Researcher: The target is a bacterial polymerase beta nucleotidyltransferase domain-containing protein: MEKAVIEEKINEIKDKIVREYKPEKIILFGSFAWGEPHEDSDVDLLVVMESNKPRIERQREVLSVIYPSDVPIDVLVHTPEELEESINKKGNLFLEDIVRNGKVLYVKPKSMFTIMLPHRPLVVLH

The starting design is an 83-residue minibinder: MSAEELRLFLRSPETQRAIARFIGRLQLLLNNLARVRDPEDRAEIIHWIEKTIRDFPSYMAQLAREFLARRRGIPPGRGGRRQ

What does the site look like?

Modeller: The target offers an acidic stretch (Glu36, Glu39, Asp40, Asp42, Asp44, Asp74) beside His38, hydrophobic side chains (Phe29, Leu76, Leu93, Phe94), and basic Arg55 and Lys90. The binder meets them mainly with helices 2 and 3. All complexes here are modelled, so structures and binding outcomes are predictions rather than measurements.

Researcher: Should the first trial, binder mutations Lys51Pro/Tyr59Glu, count as a gain in binding?

Modeller: No, it predicts a large loss. In helix 3, Lys51 forms salt bridges with target Asp42, Asp44 and Asp74, while Tyr59 rests against target Glu36 and His38. The variant cannot be placed reliably. Proline may disrupt the helix and glutamate may repel the acidic surface, but their effects are not separated. The starting design remains the current lead.

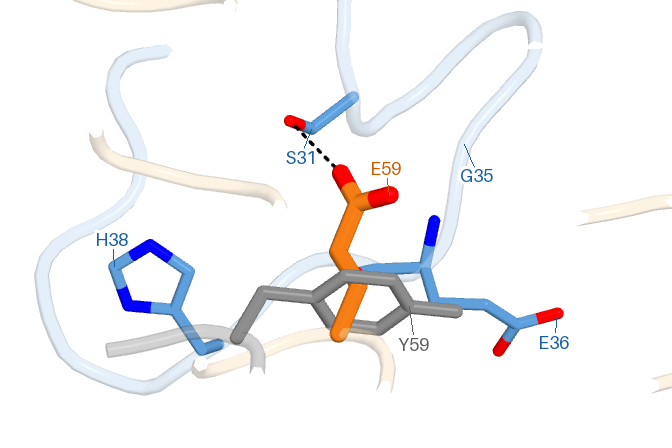
Tyr59Glu, with the old side chain gray, the new one orange, and target Ser31, Gly35, Glu36 and His38 blue. The close-ups each come from a single predicted structure, whose polar contacts are dashed; the description keeps to bonds found in a majority of the models.

Researcher: What happens to binding with Gln83Ala?

Modeller: It likely stays put. Neither side chain at the binder's C-terminus makes lasting contact with the target. Neutral mutations like this are not carried forward.

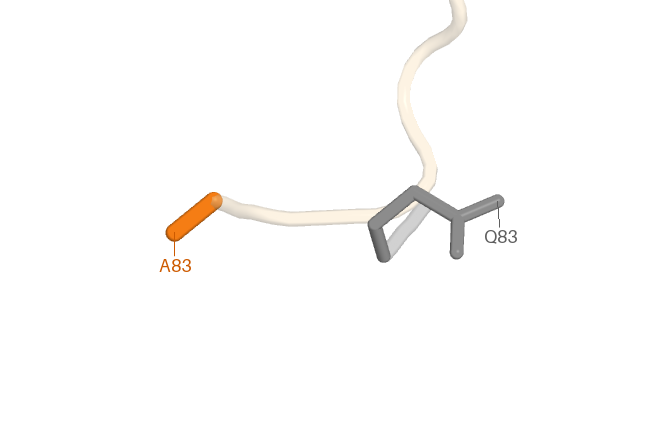
Gln83Ala, with the old binder overlaid on the new pose and no target residue nearby.

Researcher: Does Val36Ala hold the target more firmly than the current lead?

Modeller: No, just as firmly in the prediction. This binder loop residue loses contact with target Asn92 and the pose shifts. Binder Arg21 and Arg25 lose their salt bridges to target Glu36, while Arg25 reaches target Phe94, which may compensate.

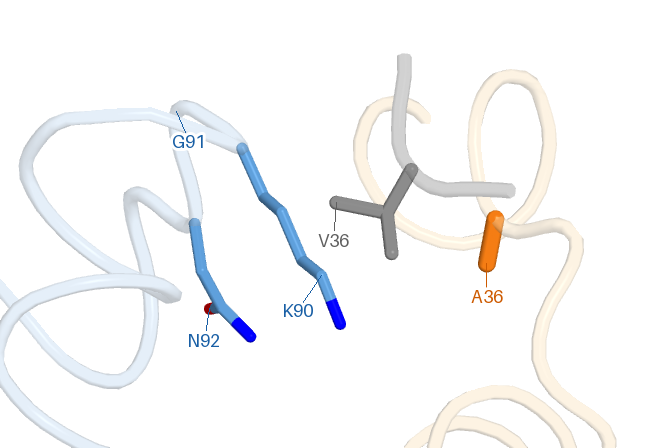
Val36Ala beside target Lys90, Gly91 and Asn92.

Researcher: Is the Arg65Ser version a better binder?

Modeller: No, the two are predicted to be on par. Serine gives up a salt bridge from helix 3 to target Glu39, so that pairing appears dispensable.

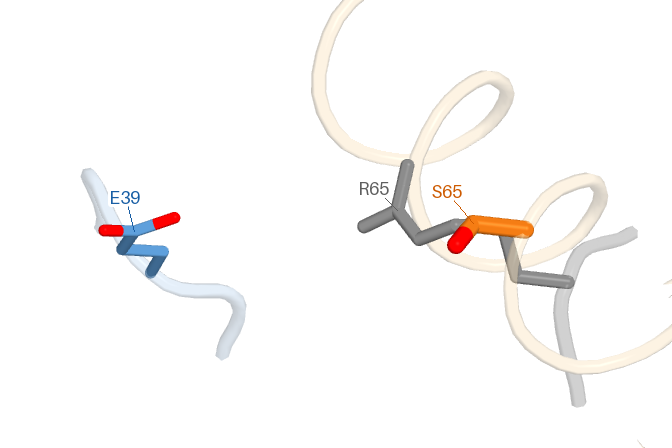
Arg65Ser beside target Glu39.

Researcher: Should Leu6Phe be considered a gain-of-binding variant?

Modeller: No, the computed effect is neutral. The position lies in binder helix 1, where neither residue engages the target consistently.

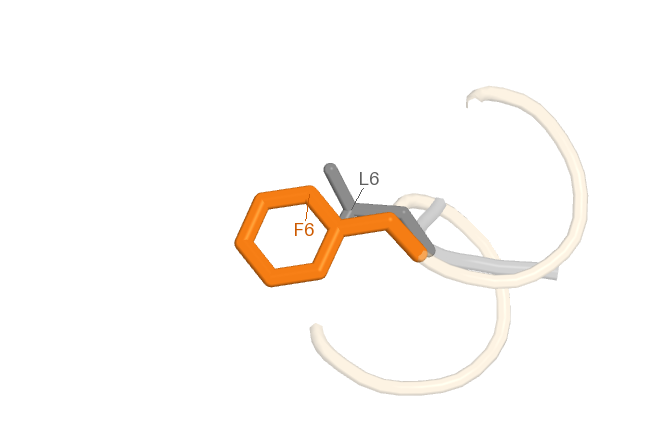
Leu6Phe, with the old binder overlaid on the new pose and no target residue in range.

Researcher: What happens to binding with Val36Tyr/Trp48Val?

Modeller: It likely goes down, so the pair is dropped. In the binder loop, Tyr36 adds contact with target Lys90 and a hydrogen bond to Asn92. In helix 3, Trp48 covers target Phe29, Gly30, Asp44 and Phe94, whereas valine reaches only Phe94. Underfilling that patch is a plausible cause, though neither mutation is isolated.

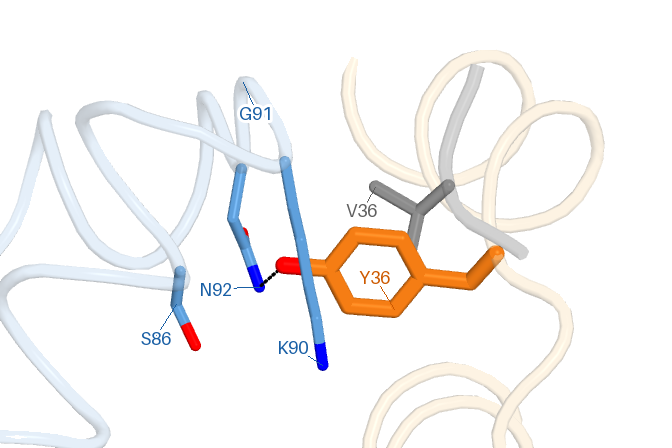
Val36Tyr with target Ser86, Lys90, Gly91 and Asn92.

Researcher: Does Tyr59Arg leave the target more firmly bound?

Modeller: No, predicted binding is about as firm. Tyrosine lies against target Glu36 and His38, while arginine only grazes them and Pro37. Despite its charge, it forms no salt bridge there.

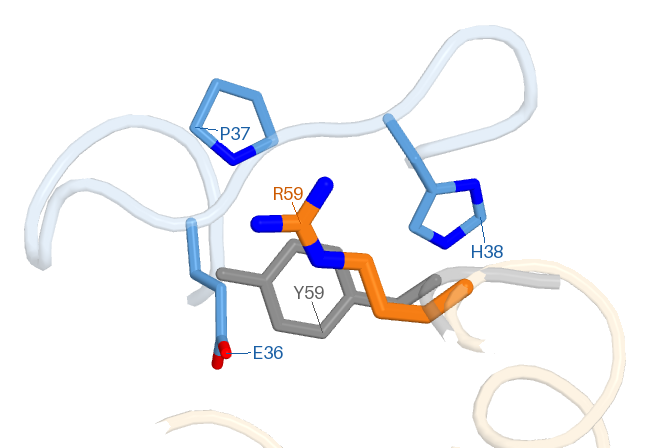
Tyr59Arg near target Glu36, Pro37 and His38.

Researcher: Is Glu44Leu/Arg65Asn a better binder than the current lead?

Modeller: No, it is predicted to be poorer. In helix 3, Glu44 touches target Leu76, pairs with Arg55 and hydrogen-bonds to His78. Leucine sits against target Leu76, Phe94 and Leu95 but loses those polar links. Asn65 loses the bridge to target Glu39. Since Arg65Ser is tolerated, suspicion falls on Leu44, without proof.

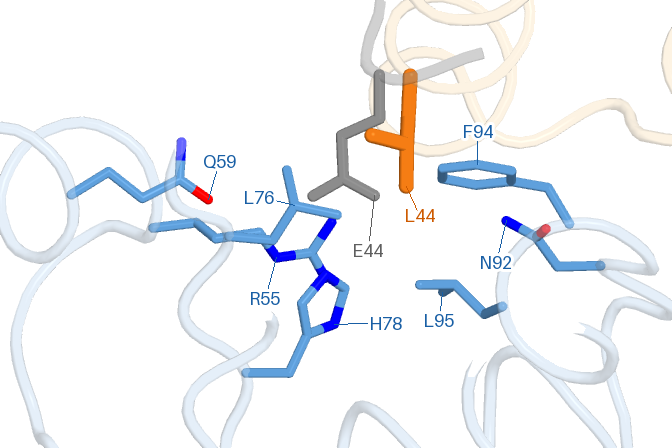
Glu44Leu among target Arg55, Leu76, His78, Phe94 and Leu95.

Researcher: Does Tyr59His count as a gain in binding?

Modeller: No, it is modelled as neutral. The smaller ring keeps contact with target His38 and lets go of Glu36, apparently at little cost.

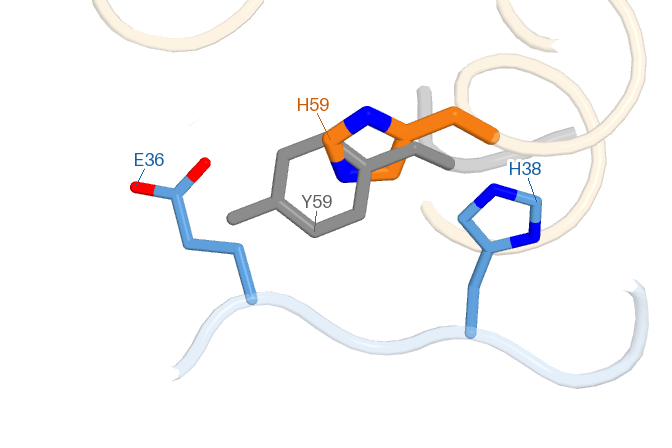
Tyr59His beside target Glu36 and His38.

Researcher: What happens to binding with Glu44Gln?

Modeller: It likely holds steady. Glutamine loses the salt bridge to target Arg55 but keeps the Leu76 contact and His78 hydrogen bond, and adds Phe94. Set beside the leucine trial, this suggests that hydrogen bonding matters more here than charge.

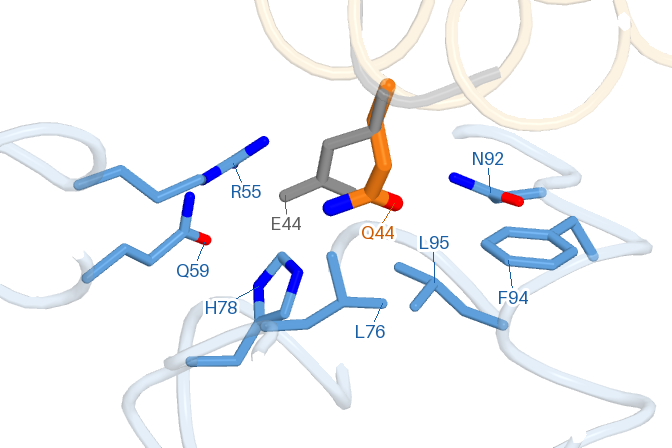
Glu44Gln among target Arg55, Leu76, His78 and Phe94.

Researcher: Does Trp48Phe hold the target more firmly?

Modeller: Yes, more firmly in the prediction, and it becomes the current lead. Phenylalanine keeps target Phe29 and Phe94 and trades Gly30 and Asp44 for Leu76. Binder Asn32 also reaches target Phe94, and binder Asp41 gains a hydrogen bond to target Asn92. The compact ring may fit this hydrophobic patch better than tryptophan while spanning it as valine cannot.

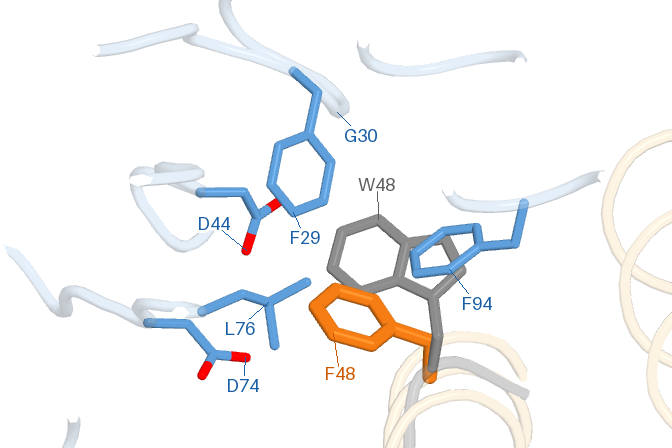
Trp48Phe with target Phe29, Gly30, Asp44, Asp74, Leu76 and Phe94.

Researcher: On that background, is Arg35Tyr/Gln62Lys a better binder?

Modeller: No, they are expected to be on par. In helix 2, Tyr35 keeps arginine's hydrogen bond to the target Gly91 backbone and leans on Gly91 instead of Leu93. In helix 3, Lys62 retains target His38 but loses Glu39. The preserved contacts may be enough.

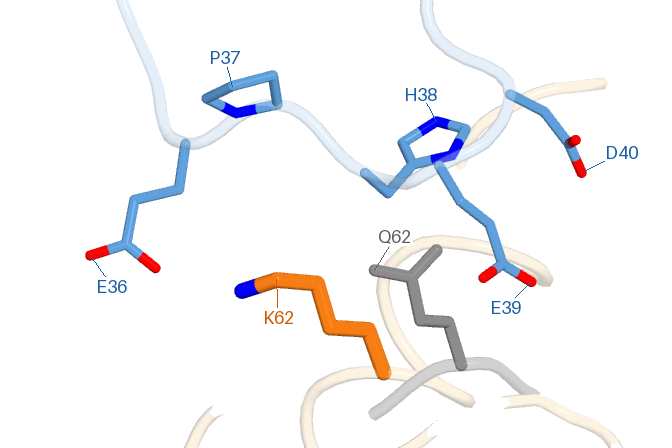
Gln62Lys alongside target Glu36 through Asp40.

Researcher: Should Ser12Thr be considered a gain?

Modeller: No, predicted binding is unchanged. This conservative swap is at a binder loop position with no stable target contact before or after.

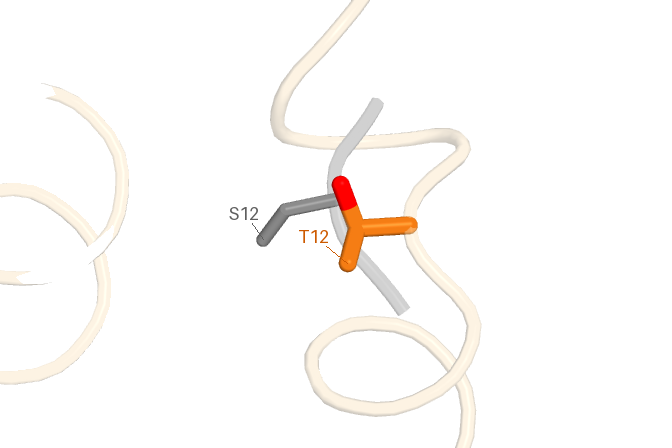
Ser12Thr, with no target residue close enough to show.

Researcher: What does Tyr59Asn do to binding?

Modeller: It likely stays level. In the current lead, Tyr59 hydrogen-bonds to target Glu36 and touches His38. Asparagine keeps only His38, while binder Arg54 regains a salt bridge to target Asp42. An aromatic ring seems optional here.

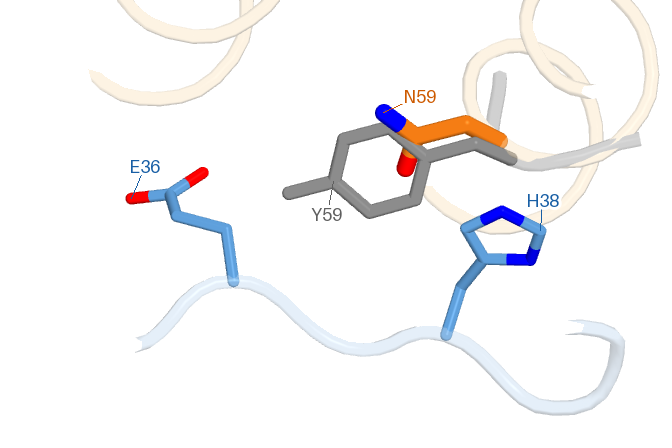
Tyr59Asn beside target Glu36 and His38.

Researcher: Does Asp41Gln/Tyr59Ser leave the target more firmly bound?

Modeller: No, far less firmly, by prediction. In helix 3, Gln41 keeps hydrogen bonds to target Ser86 and Asn92 but loses the salt bridge to Arg55. Binder Asp38 also parts from target Lys90. Ser59 leaves target His38 and bonds to the Glu36 backbone. Position 59 tolerates several replacements, so the lost salt bridges are plausible causes, but serine is untested alone.

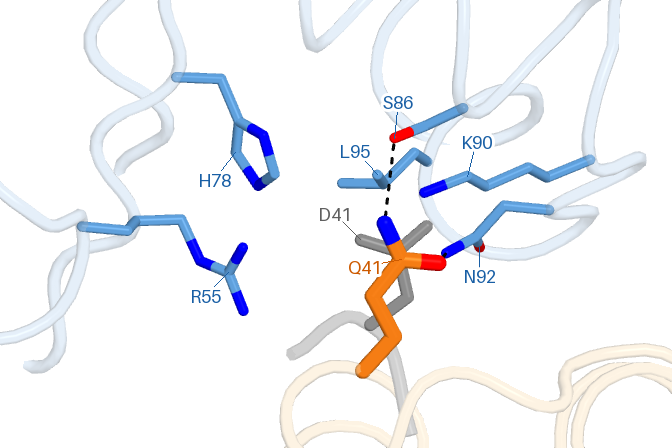
Asp41Gln with target Arg55, Ser86, Lys90 and Asn92.

Researcher: Is Val36Trp/Arg54His a better binder than the current lead?

Modeller: No, it is predicted to be much poorer. Valine touches only target Asn92, whereas tryptophan also spreads over Lys90 and Gly91. In helix 3, His54 loses arginine's marginal contact with target Asp42. The pose shifts, and helix 2 contacts with target Leu93 and Phe94 rearrange. Bulk in the loop may displace the binder, though His54 could contribute.

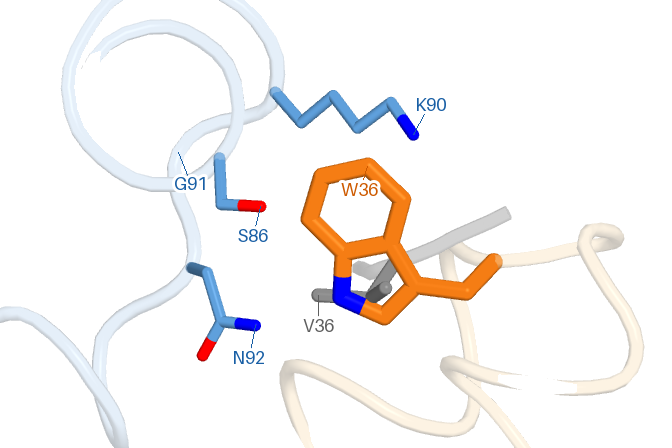
Val36Trp with target Ser86, Lys90, Gly91 and Asn92.

Researcher: Is Arg82Lys a gain-of-binding variant?

Modeller: No, it is computed to be neutral. The binder's tail loses a salt bridge to target Asp40, which may be worth little from a mobile terminus.

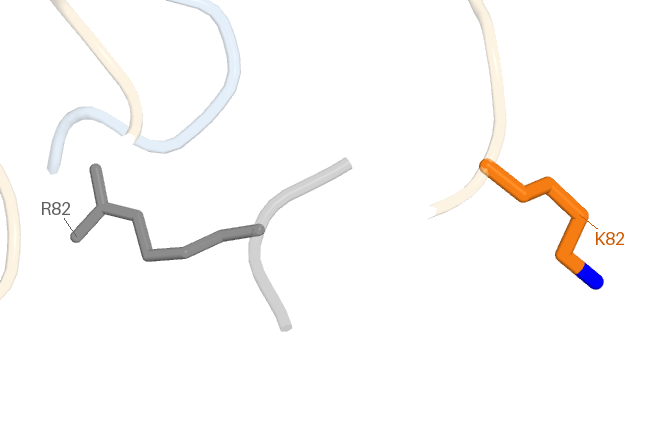
Arg82Lys, with the old binder overlaid on the new pose and no target residue near enough to draw.

Researcher: What happens to binding with Asp38Gly/Lys51Glu?

Modeller: It likely goes down. Glycine removes the binder loop's salt bridge to target Lys90. Glu51 puts negative charge beside target Asp42, Asp44 and Asp74, where lysine forms salt bridges. Lost attraction and new repulsion could both contribute.

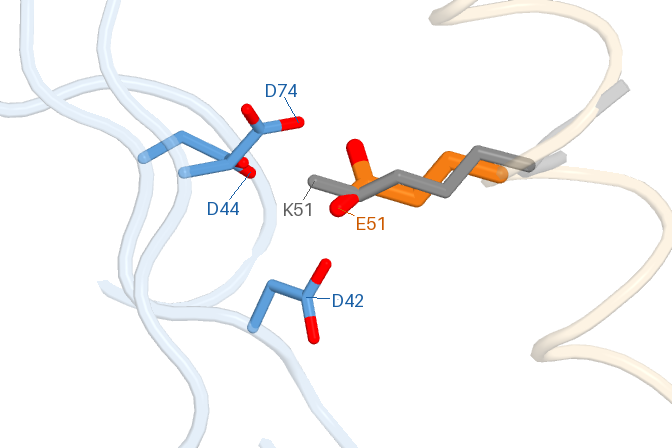
Lys51Glu facing target Asp42, Asp44 and Asp74.

Researcher: Does Leu28Phe/Ser58Leu hold the target more firmly?

Modeller: Yes, it is predicted to bind more firmly and becomes the current lead. In helix 2, Leu28 only brushes target Leu93 and Asp97, while phenylalanine settles against both and Phe94. In helix 3, Leu58 trades serine's hydrogen bond to target Asp40 for contact with His38. Binder Ile45 also meets target Phe94. More buried nonpolar surface may explain the gain, but neither mutation can be credited alone.

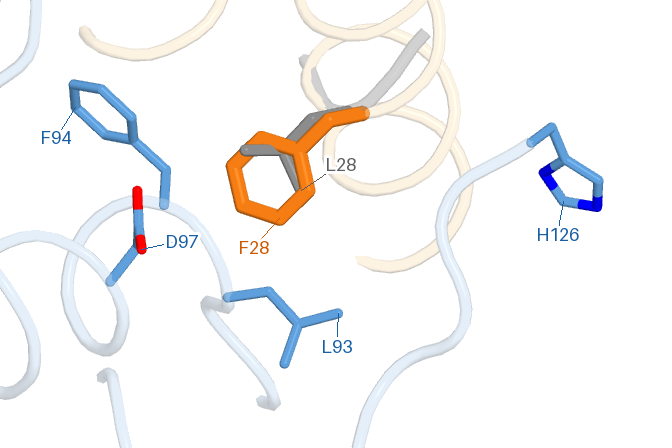
Leu28Phe with target Leu93, Phe94, Asp97 and His126.

Researcher: Which design is best overall?

Modeller: Leu28Phe/Trp48Phe/Ser58Leu, which has a confidently modelled interface and is predicted to bind far better than the start: MSAEELRLFLRSPETQRAIARFIGRLQFLLNNLARVRDPEDRAEIIHFIEKTIRDFPLYMAQLAREFLARRRGIPPGRGGRRQ

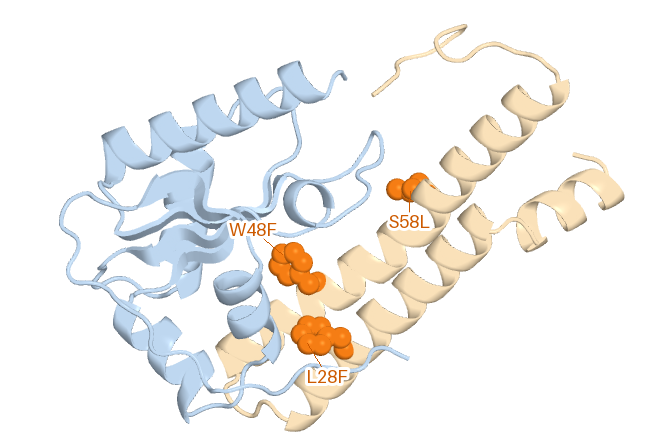
The final complex, with the target pale blue, the binder pale orange and the Leu28Phe/Trp48Phe/Ser58Leu side chains as orange spheres.

Researcher: What does this target want from a binder?

Modeller: The predictions favor well-fitted hydrophobic contact with target Phe29, Leu76, Leu93 and Phe94. Phenylalanine at binder position 48 has the clearest support. Phe28 is favored jointly with Leu58, which lies against target His38.

Around that core, they favor complementary polar residues, although the evidence comes mostly from paired mutations. These are binder Lys51 facing the target's aspartates, Asp41 facing target Arg55, Asp38 facing target Lys90, and glutamate or glutamine at 44 for target His78. Binder positions 6, 12, 59, 65, 82 and 83 accept the single mutations tried, without gain.

With the same caution about pairs, the predictions disfavor proline or glutamate at binder position 51, valine at 48, leucine at 44, bulky aromatics at 36, and removing the acids at 38 and 41.